# Tuning a minibinder against a plasmid stabilization protein

The target, a plasmid stabilization protein from Pseudomonadota: MPHLTFAVSAQRDLDRLRRFLLEKNPLAAKRATQAIKMHTSALTTAPEMGRPSDTIAGVRELLVPFGDAGYIVRYGYNERRDEVFILRVWHQKETGY

The starting design, a 72-residue minibinder: NKKKKKKKKMKTFKLMLDILADKVKDGEITDEEAKKVKKKIVDLYNSDDSEEIMASIDEDTAEFIVQQMADQ

Predicted structure:
């Protein structure tokens, strides 16, 4: 099974997203965190399930549905090392993607 | 806004070269491997439509990409 690591940038993204939700709806903050953890943990079984970058080998994006929108998880999969790195996480409404 | 994206693209390019240099200095990548990785970084910088992607790359993503290039 691939090893899964959260980069510092992804940890900071998660803290920012959690704090934003706690101010508005604490139950949503808990549910959003659970949804992100569930979908990212699936990458230990299916590391190539996210949409691949057209330009950069190994970089992918996973959509985590939540409510009317969702979160985008940017991750990298290094096949040679069998390693998954969670790089960034953001809400769809806050990205220019 | 072409100037801002070009500046960010150049910043990412320099960051990737710095990461590569550090990996060589630390012994994680040999000088021979570094030549190959540097060519891949330059090719990415010069590729069509790379400006948007390179402008959005942060340090942790750049670190992953440089290591991925070295491992391939």

The site spans target strands carrying Val59, Arg74, Asn78, Glu83, Phe85, Leu87 and Arg88, flanked by the Thr55–Gly58 loop and by helical Ser9, Arg80 and Arg81. The binder covers it mainly with helix 4 and the preceding loop, with Phe64 in the middle.

All structures here are computed models, and all binding outcomes are predictions drawn from them rather than measurements. Each round mutates the best design so far, the working design.

## Round 1: Ser56Asp, Asp71Phe

With Ser56Asp and Asp71Phe, binding is predicted to be strongly disfavoured, and no reliable pose emerges. Loop residue Ser56 originally hydrogen-bonds through its backbone to target Arg74. Asp71, on helix 4, hydrogen-bonds to target Asn78 and forms a salt bridge with target Arg81. Phenylalanine's side chain can do neither, which plausibly contributes.

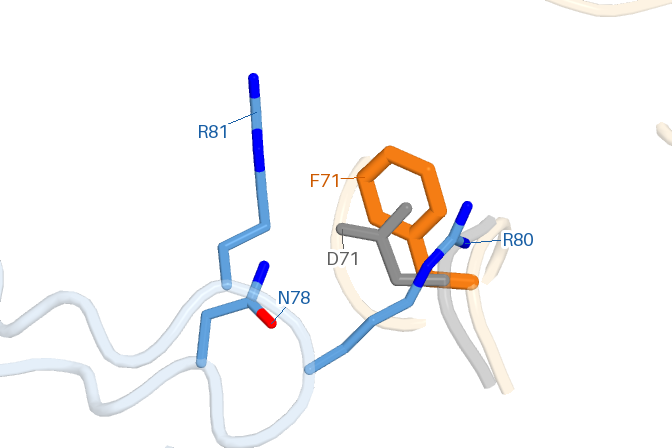
Asp71Phe beside target Asn78, Arg80 and Arg81, with the old side chain gray, the new one orange and target residues blue. These views use one predicted model apiece and draw its polar contacts as dashes; the discussion ignores those that don't recur across predictions.

## Round 2: Met10Leu, Asp49Glu, Glu51Ile

Together, Met10Leu, Asp49Glu and Glu51Ile may well bind less tightly than the working design, the model predicts. None of the original residues, in helices 1 and 3, holds a steady target contact. Glu49 now grazes target Thr55, while binder Phe64 loses touch with target Asn78. These small changes offer no clear explanation.

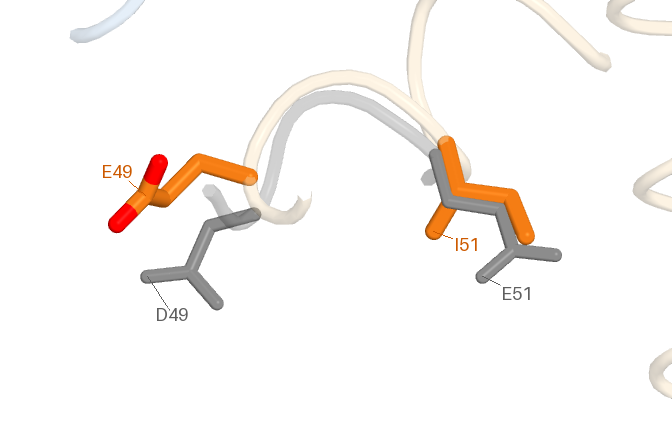
Asp49Glu and Glu51Ile, with no target residue near enough to draw.

## Round 3: Asp58Glu, Phe64Val

For Asp58Glu with Phe64Val, the prediction is looser binding. The pose shifts, and loop residue 58 trades its salt bridge with target Arg88 for one with target Arg12. Phe64 spreads across target Gly58, Val59, Gly76, Tyr77, Asn78, Phe85 and Leu87, but valine reaches only the last two. Glycines leave room for a broad ring, which a small branched side chain probably cannot fill.

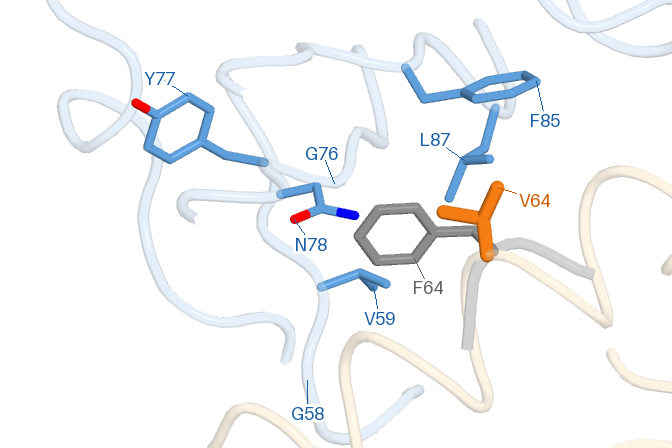
Phe64Val with target Gly58, Val59, Gly76, Tyr77, Asn78, Phe85 and Leu87.

## Round 4: Leu44Gln, Asp60Thr, Phe64Met

Modeling suggests that, upon Leu44Gln, Asp60Thr and Phe64Met, the binder loses much of its affinity. It finds no convincing placement. Leu44, in helix 2, normally rests on target Ile56, and Asp60, in helix 4, hydrogen-bonds to target Ser9. Making the first polar, neutralizing the second and removing the central ring could each hurt.

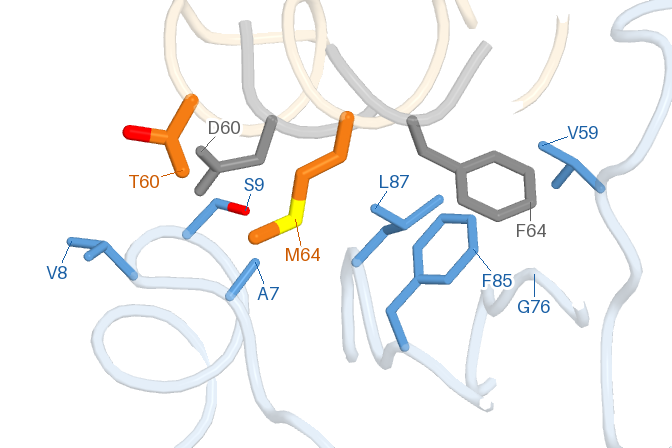
Phe64Met and Asp60Thr with target Ala7, Val8, Ser9, Val59, Gly76, Phe85 and Leu87.

## Round 5: Lys5Glu, Thr61Ala

Under Lys5Glu and Thr61Ala, predicted binding is strongly favoured, and both join the working design. Position 5, in helix 1, has no steady target contact either way. On helix 4, Thr61 leans on target Leu87, whereas alanine just brushes Leu87 and neighbouring Phe85.

The pose shifts: binder Glu52, Ile53 and the Ser56 side chain engage target Arg74, while binder Asp58 gives up its salt bridge to target Arg88. A smaller residue 61 may let the helix settle differently, though neither mutation is tested alone.

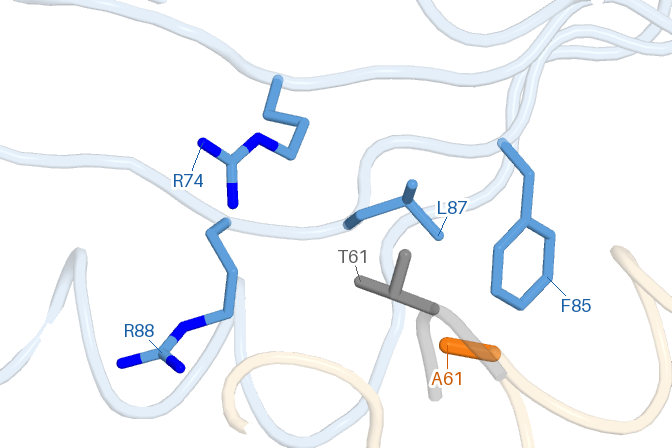
Thr61Ala with target Arg74, Phe85, Leu87 and Arg88.

## Round 6: Ile57Arg, Asp60Leu

The Ile57Arg, Asp60Leu variant is expected to bind far less tightly, and its pose is uncertain. Loop residue Ile57 only skims target Ile56. Asp60 by now lies against target Ala7 and Phe85 and hydrogen-bonds to the backbone of target Val8. Leucine cannot make that bond, and arginine adds charge near a hydrophobic residue, so either might be responsible.

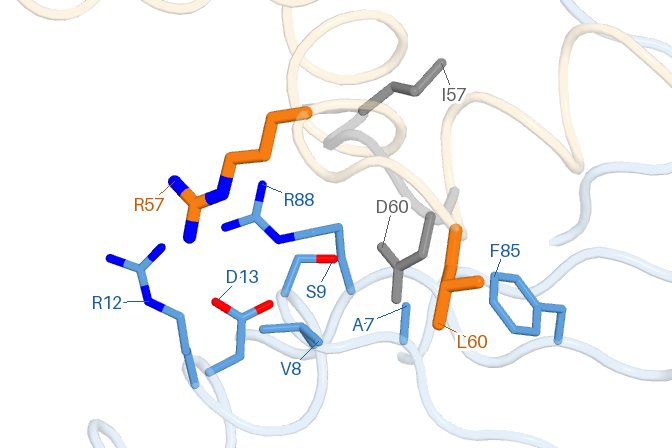
Asp60Leu and Ile57Arg with target Ala7, Val8, Ser9, Arg12, Asp13, Phe85 and Arg88.

## Round 7: Lys6Glu, Asp49Arg, Ser56Pro

For Lys6Glu, Asp49Arg and Ser56Pro, the forecast is much looser binding, without a dependable pose. Lys6 has no steady target contact, and Asp49 hardly reaches target Thr55. Ser56, however, hydrogen-bonds to target Arg74 and, through its backbone, to target Arg88. Proline removes the hydroxyl and constrains the loop, making it the likeliest culprit.

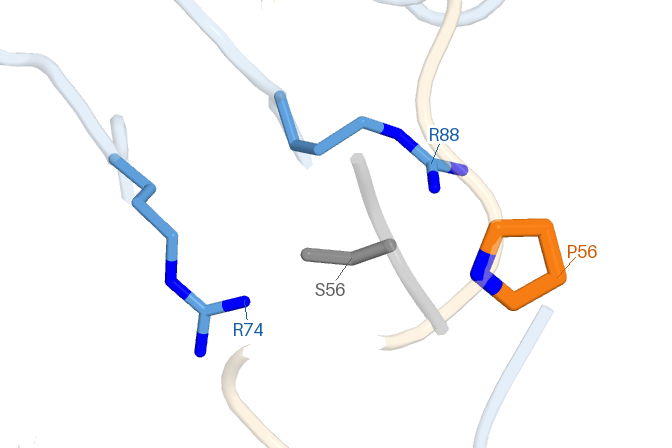
Ser56Pro laid onto the earlier design's pose, with target Arg74 and Arg88.

## Round 8: Ser56Asn, Phe64Met, Gln72Ala

Upon Ser56Asn, Phe64Met and Gln72Ala, modeled affinity drops sharply, and the binder cannot be placed with confidence. Asparagine is polar but may be too long to reproduce serine's bonding. Meanwhile, methionine replaces the ring covering target Gly76, Tyr77, Asn78, Glu83 and Phe85, and alanine removes the terminal glutamine's means of bonding to the backbone of target Ala57.

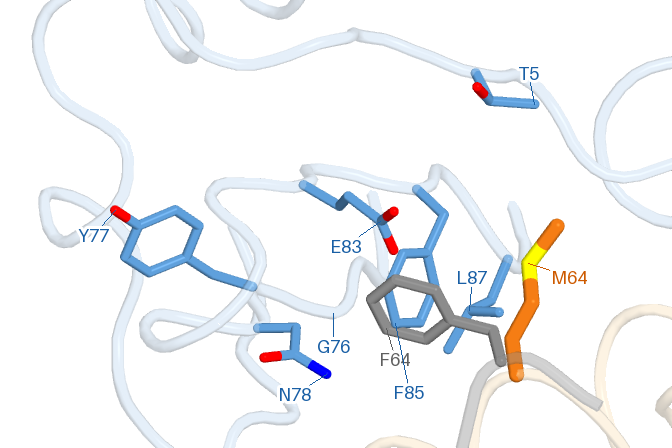
Phe64Met with target Thr5, Gly76, Tyr77, Asn78, Glu83, Phe85 and Leu87.

## Round 9: Phe64Ile, Gln68Val

With Phe64Ile and Gln68Val, the computed interaction is heavily disfavoured, and no trustworthy complex forms. Gln68, a helical turn beyond Phe64, lies against target Gly58 and hydrogen-bonds to the backbone of target Ala57. Valine lacks its reach and polarity, isoleucine lacks the flat ring, and both branch close to the backbone, which tends to suit helices poorly.

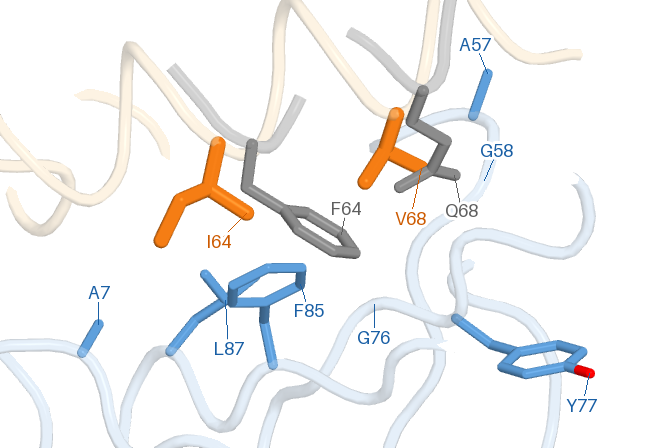
Phe64Ile and Gln68Val with target Ala7, Ala57, Gly58, Gly76, Tyr77, Phe85 and Leu87.

## Round 10: Asp60Met, Phe64Leu

Combined, Asp60Met and Phe64Leu are predicted to bind far more weakly, again without a credible pose. Methionine cannot take over aspartate's bond to the backbone of target Val8. Leucine is comfortable in helices, so this result hints that position 64 needs aromatic shape as well as hydrophobicity.

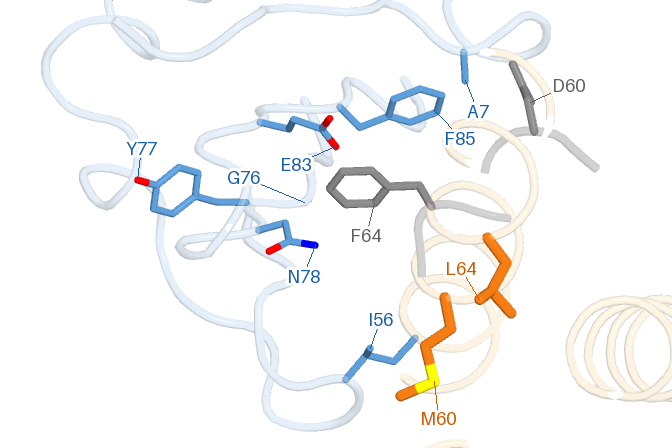
Phe64Leu and Asp60Met laid onto the earlier design's pose, with target Ala7, Ile56, Gly76, Tyr77, Asn78, Glu83 and Phe85.

## Round 11: Thr30Ser, Ile57Met, Asp60Arg

For Thr30Ser, Ile57Met and Asp60Arg, the prediction is tighter binding, so all three carry forward. Loop position 30 still has no steady target contact, and position 57 loses its faint touch on target Ile56.

Arg60 drops the bond to target Val8, stays against target Phe85 and forms a salt bridge with target Glu83. A long side chain with a positive tip suits that aromatic and acidic pair, and is the likeliest source of the gain. Elsewhere, binder Ser56 now bonds to target Arg88 but no longer Arg74.

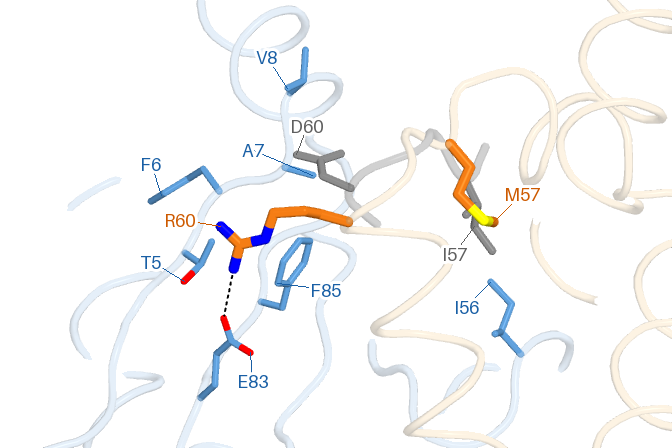
Asp60Arg and Ile57Met with target Thr5, Phe6, Ala7, Val8, Ile56, Glu83 and Phe85.

## Round 12: Val42Thr, Asp49Arg, Ile65Val

Modeling suggests that, upon Val42Thr, Asp49Arg and Ile65Val, the binder gains affinity, and this becomes the working design. Position 42, in helix 2, makes no steady target contact. On helix 4, the smaller Val65 keeps isoleucine's contact with target Leu87.

Position 49 exchanges a hydrogen bond to target Thr55 for one to the backbone of target Tyr97. That longer reach may help, despite putting positive charge near target Arg74. Asp49Arg also appears in round 7, so its companions or the background evidently matter.

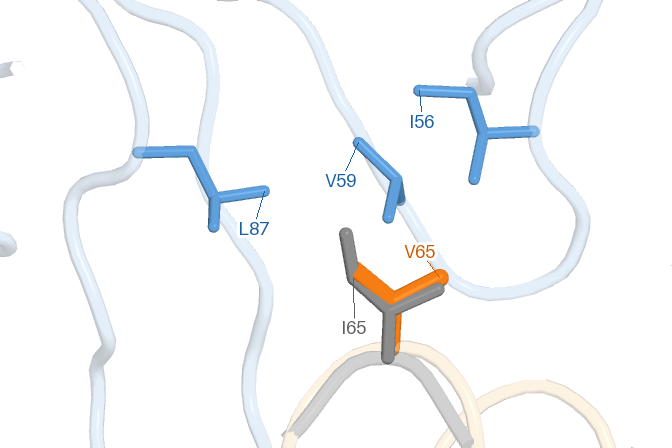
Ile65Val with target Ile56, Val59 and Leu87.

## Round 13: Ser47Asp, Arg49Glu, Met69Lys

Under Ser47Asp, Arg49Glu and Met69Lys, binding is predicted to be greatly disfavoured, with no settled pose. Loop residue Ser47 and helix 4's Met69 only graze the target's Thr55–Ala57 stretch, and both become charged. Glutamate at 49 might seem a better neighbour for target Arg74, but it cannot donate arginine's hydrogen bond to target Tyr97.

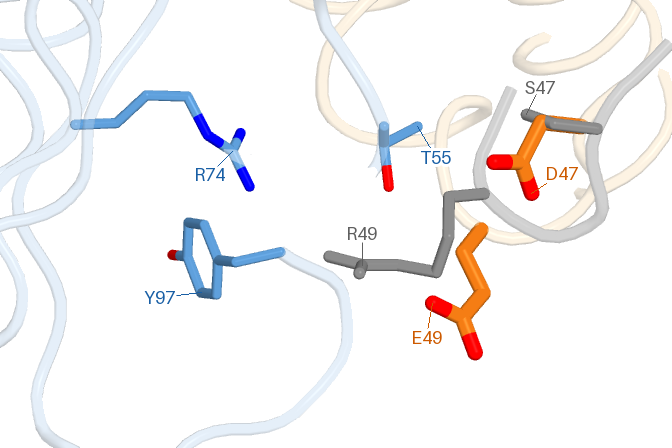
Arg49Glu and Ser47Asp laid onto the earlier design's pose, with target Thr55, Arg74 and Tyr97.

## Round 14: Arg49Glu, Ser56Pro, Arg60Asn

Together, Arg49Glu, Ser56Pro and Arg60Asn are expected to bind much less tightly. Glu49 rests on target Thr55, losing the bond to target Tyr97 without pairing with Arg74. Pro56 touches target Arg88 but no longer hydrogen-bonds to it. Asn60 loses the salt bridge to target Glu83 and scarcely reaches Phe85. The lost polar links probably add up.

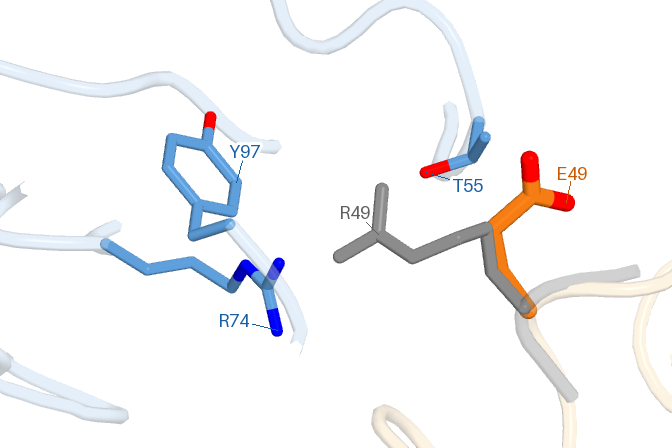
Arg49Glu with target Thr55, Arg74 and Tyr97.

## Round 15: Ser56Gln, Ala61Leu, Val65Tyr

For Ser56Gln, Ala61Leu and Val65Tyr, the model points to far looser binding and cannot dock the binder reliably. All three enlarge small residues: Ser56 at target Arg88, Ala61 by target Phe85 and Leu87, and Val65 on that same leucine. Crowding is a reasonable guess.

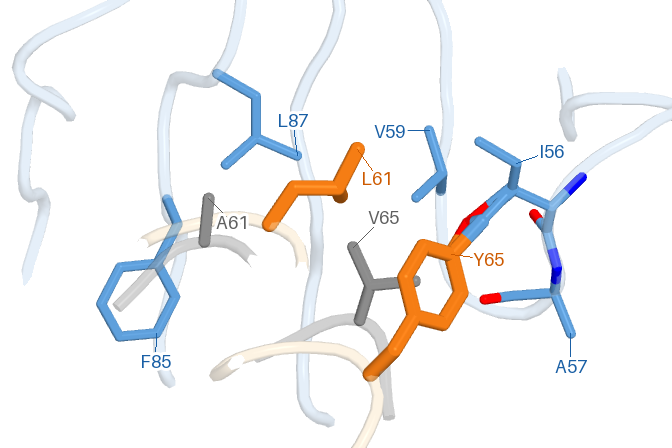
Val65Tyr and Ala61Leu with target Ile56, Ala57, Val59, Phe85 and Leu87.

## Round 16: Glu52Arg, Phe64Met, Asp71Ile

Upon Glu52Arg, Phe64Met and Asp71Ile, computed affinity falls steeply. In helix 3, residue 52 keeps target Gly96 but loses Tyr97. Met64 retains target Gly76 and Phe85 but misses Asn78. Ile71 abandons aspartate's hydrogen bond to target Asn78 and salt bridge to target Arg80. Binder Gln68 also loses its bond to that asparagine, suggesting that the end of helix 4 loosens.

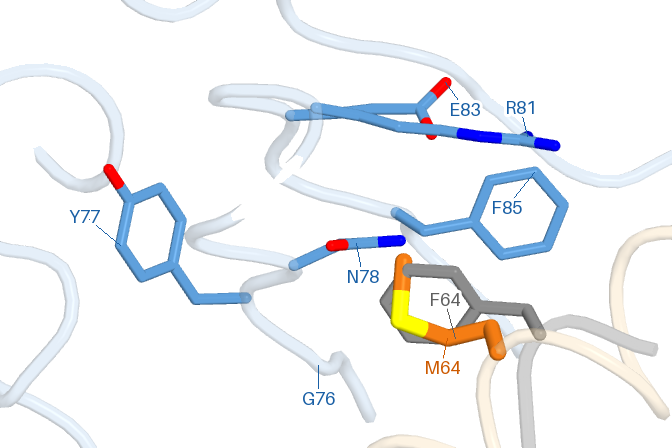
Phe64Met with target Gly76, Tyr77, Asn78, Arg81, Glu83 and Phe85.

## Round 17: Ile53Glu, Val65Phe, Gln68Thr

With Ile53Glu, Val65Phe and Gln68Thr, the predicted interaction is strongly disfavoured. Helix 3's Glu53 gains a salt bridge to target Arg74 but leaves Thr55, and Phe65 extends from target Leu87 to Ile56 and Val59. Yet the shorter Thr68, while still bonding to target Asn78, loses glutamine's bonds to the backbones of target Gly58 and Tyr77. Binder Glu63 also loses its salt bridge to target Arg81. The new contacts apparently do not compensate.

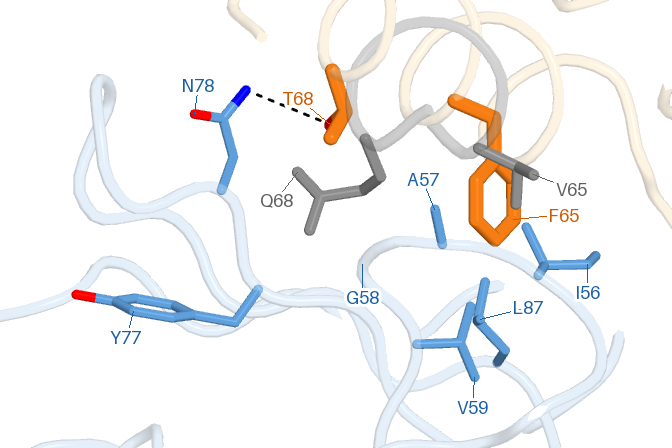
Gln68Thr and Val65Phe with target Ile56, Ala57, Gly58, Val59, Tyr77, Asn78 and Leu87.

## The final design

The best design overall comes from round 12: NKKKEKKKKMKTFKLMLDILADKVKDGEISDEEAKKVKKKITDLYNSDRSEEIMASMDERAAEFVVQQMADQ

It carries Lys5Glu, Thr30Ser, Val42Thr, Asp49Arg, Ile57Met, Asp60Arg, Thr61Ala and Ile65Val. Its interface is modeled with confidence, and its predicted binding is far better than the starting design's.

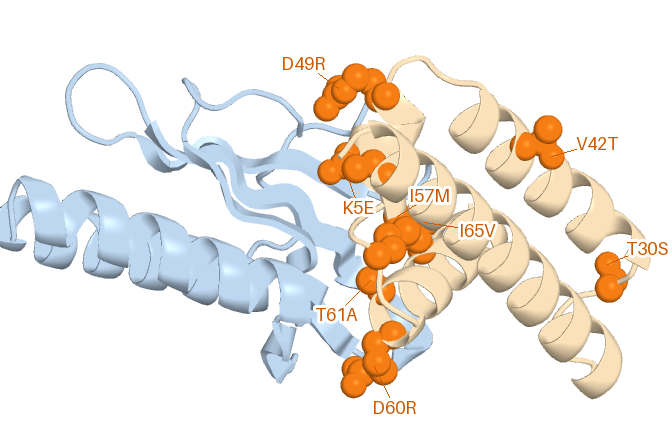
The final complex, with the target pale blue, the binder pale orange and side chains that differ from the start as orange spheres.

## What this target wants

Mutations always arrive in groups here, so individual preferences are inferences. The predictions favor a binder built around helix 4, with aromatic Phe64 over target Gly76, Asn78 and Phe85, and compact Ala61 and Val65 beside target Leu87.

Around that core, they favor well-matched polar side chains. Arg60 pairs with target Glu83, and acidic Glu63 and Asp71 with target Arg81 and Arg80. Gln68 reaches target Asn78 and the nearby backbone, while small Ser56 bonds to target Arg88. On helix 3, Ile53 covers target Thr55 and Ile56, and Arg49 and Glu52 meet the target's tail at Tyr97.

The modeled results argue against replacing Ser56 or Phe64, adding bulk at 61 or 65, shortening Gln68, making 60 or 71 hydrophobic, and placing glutamate at 49.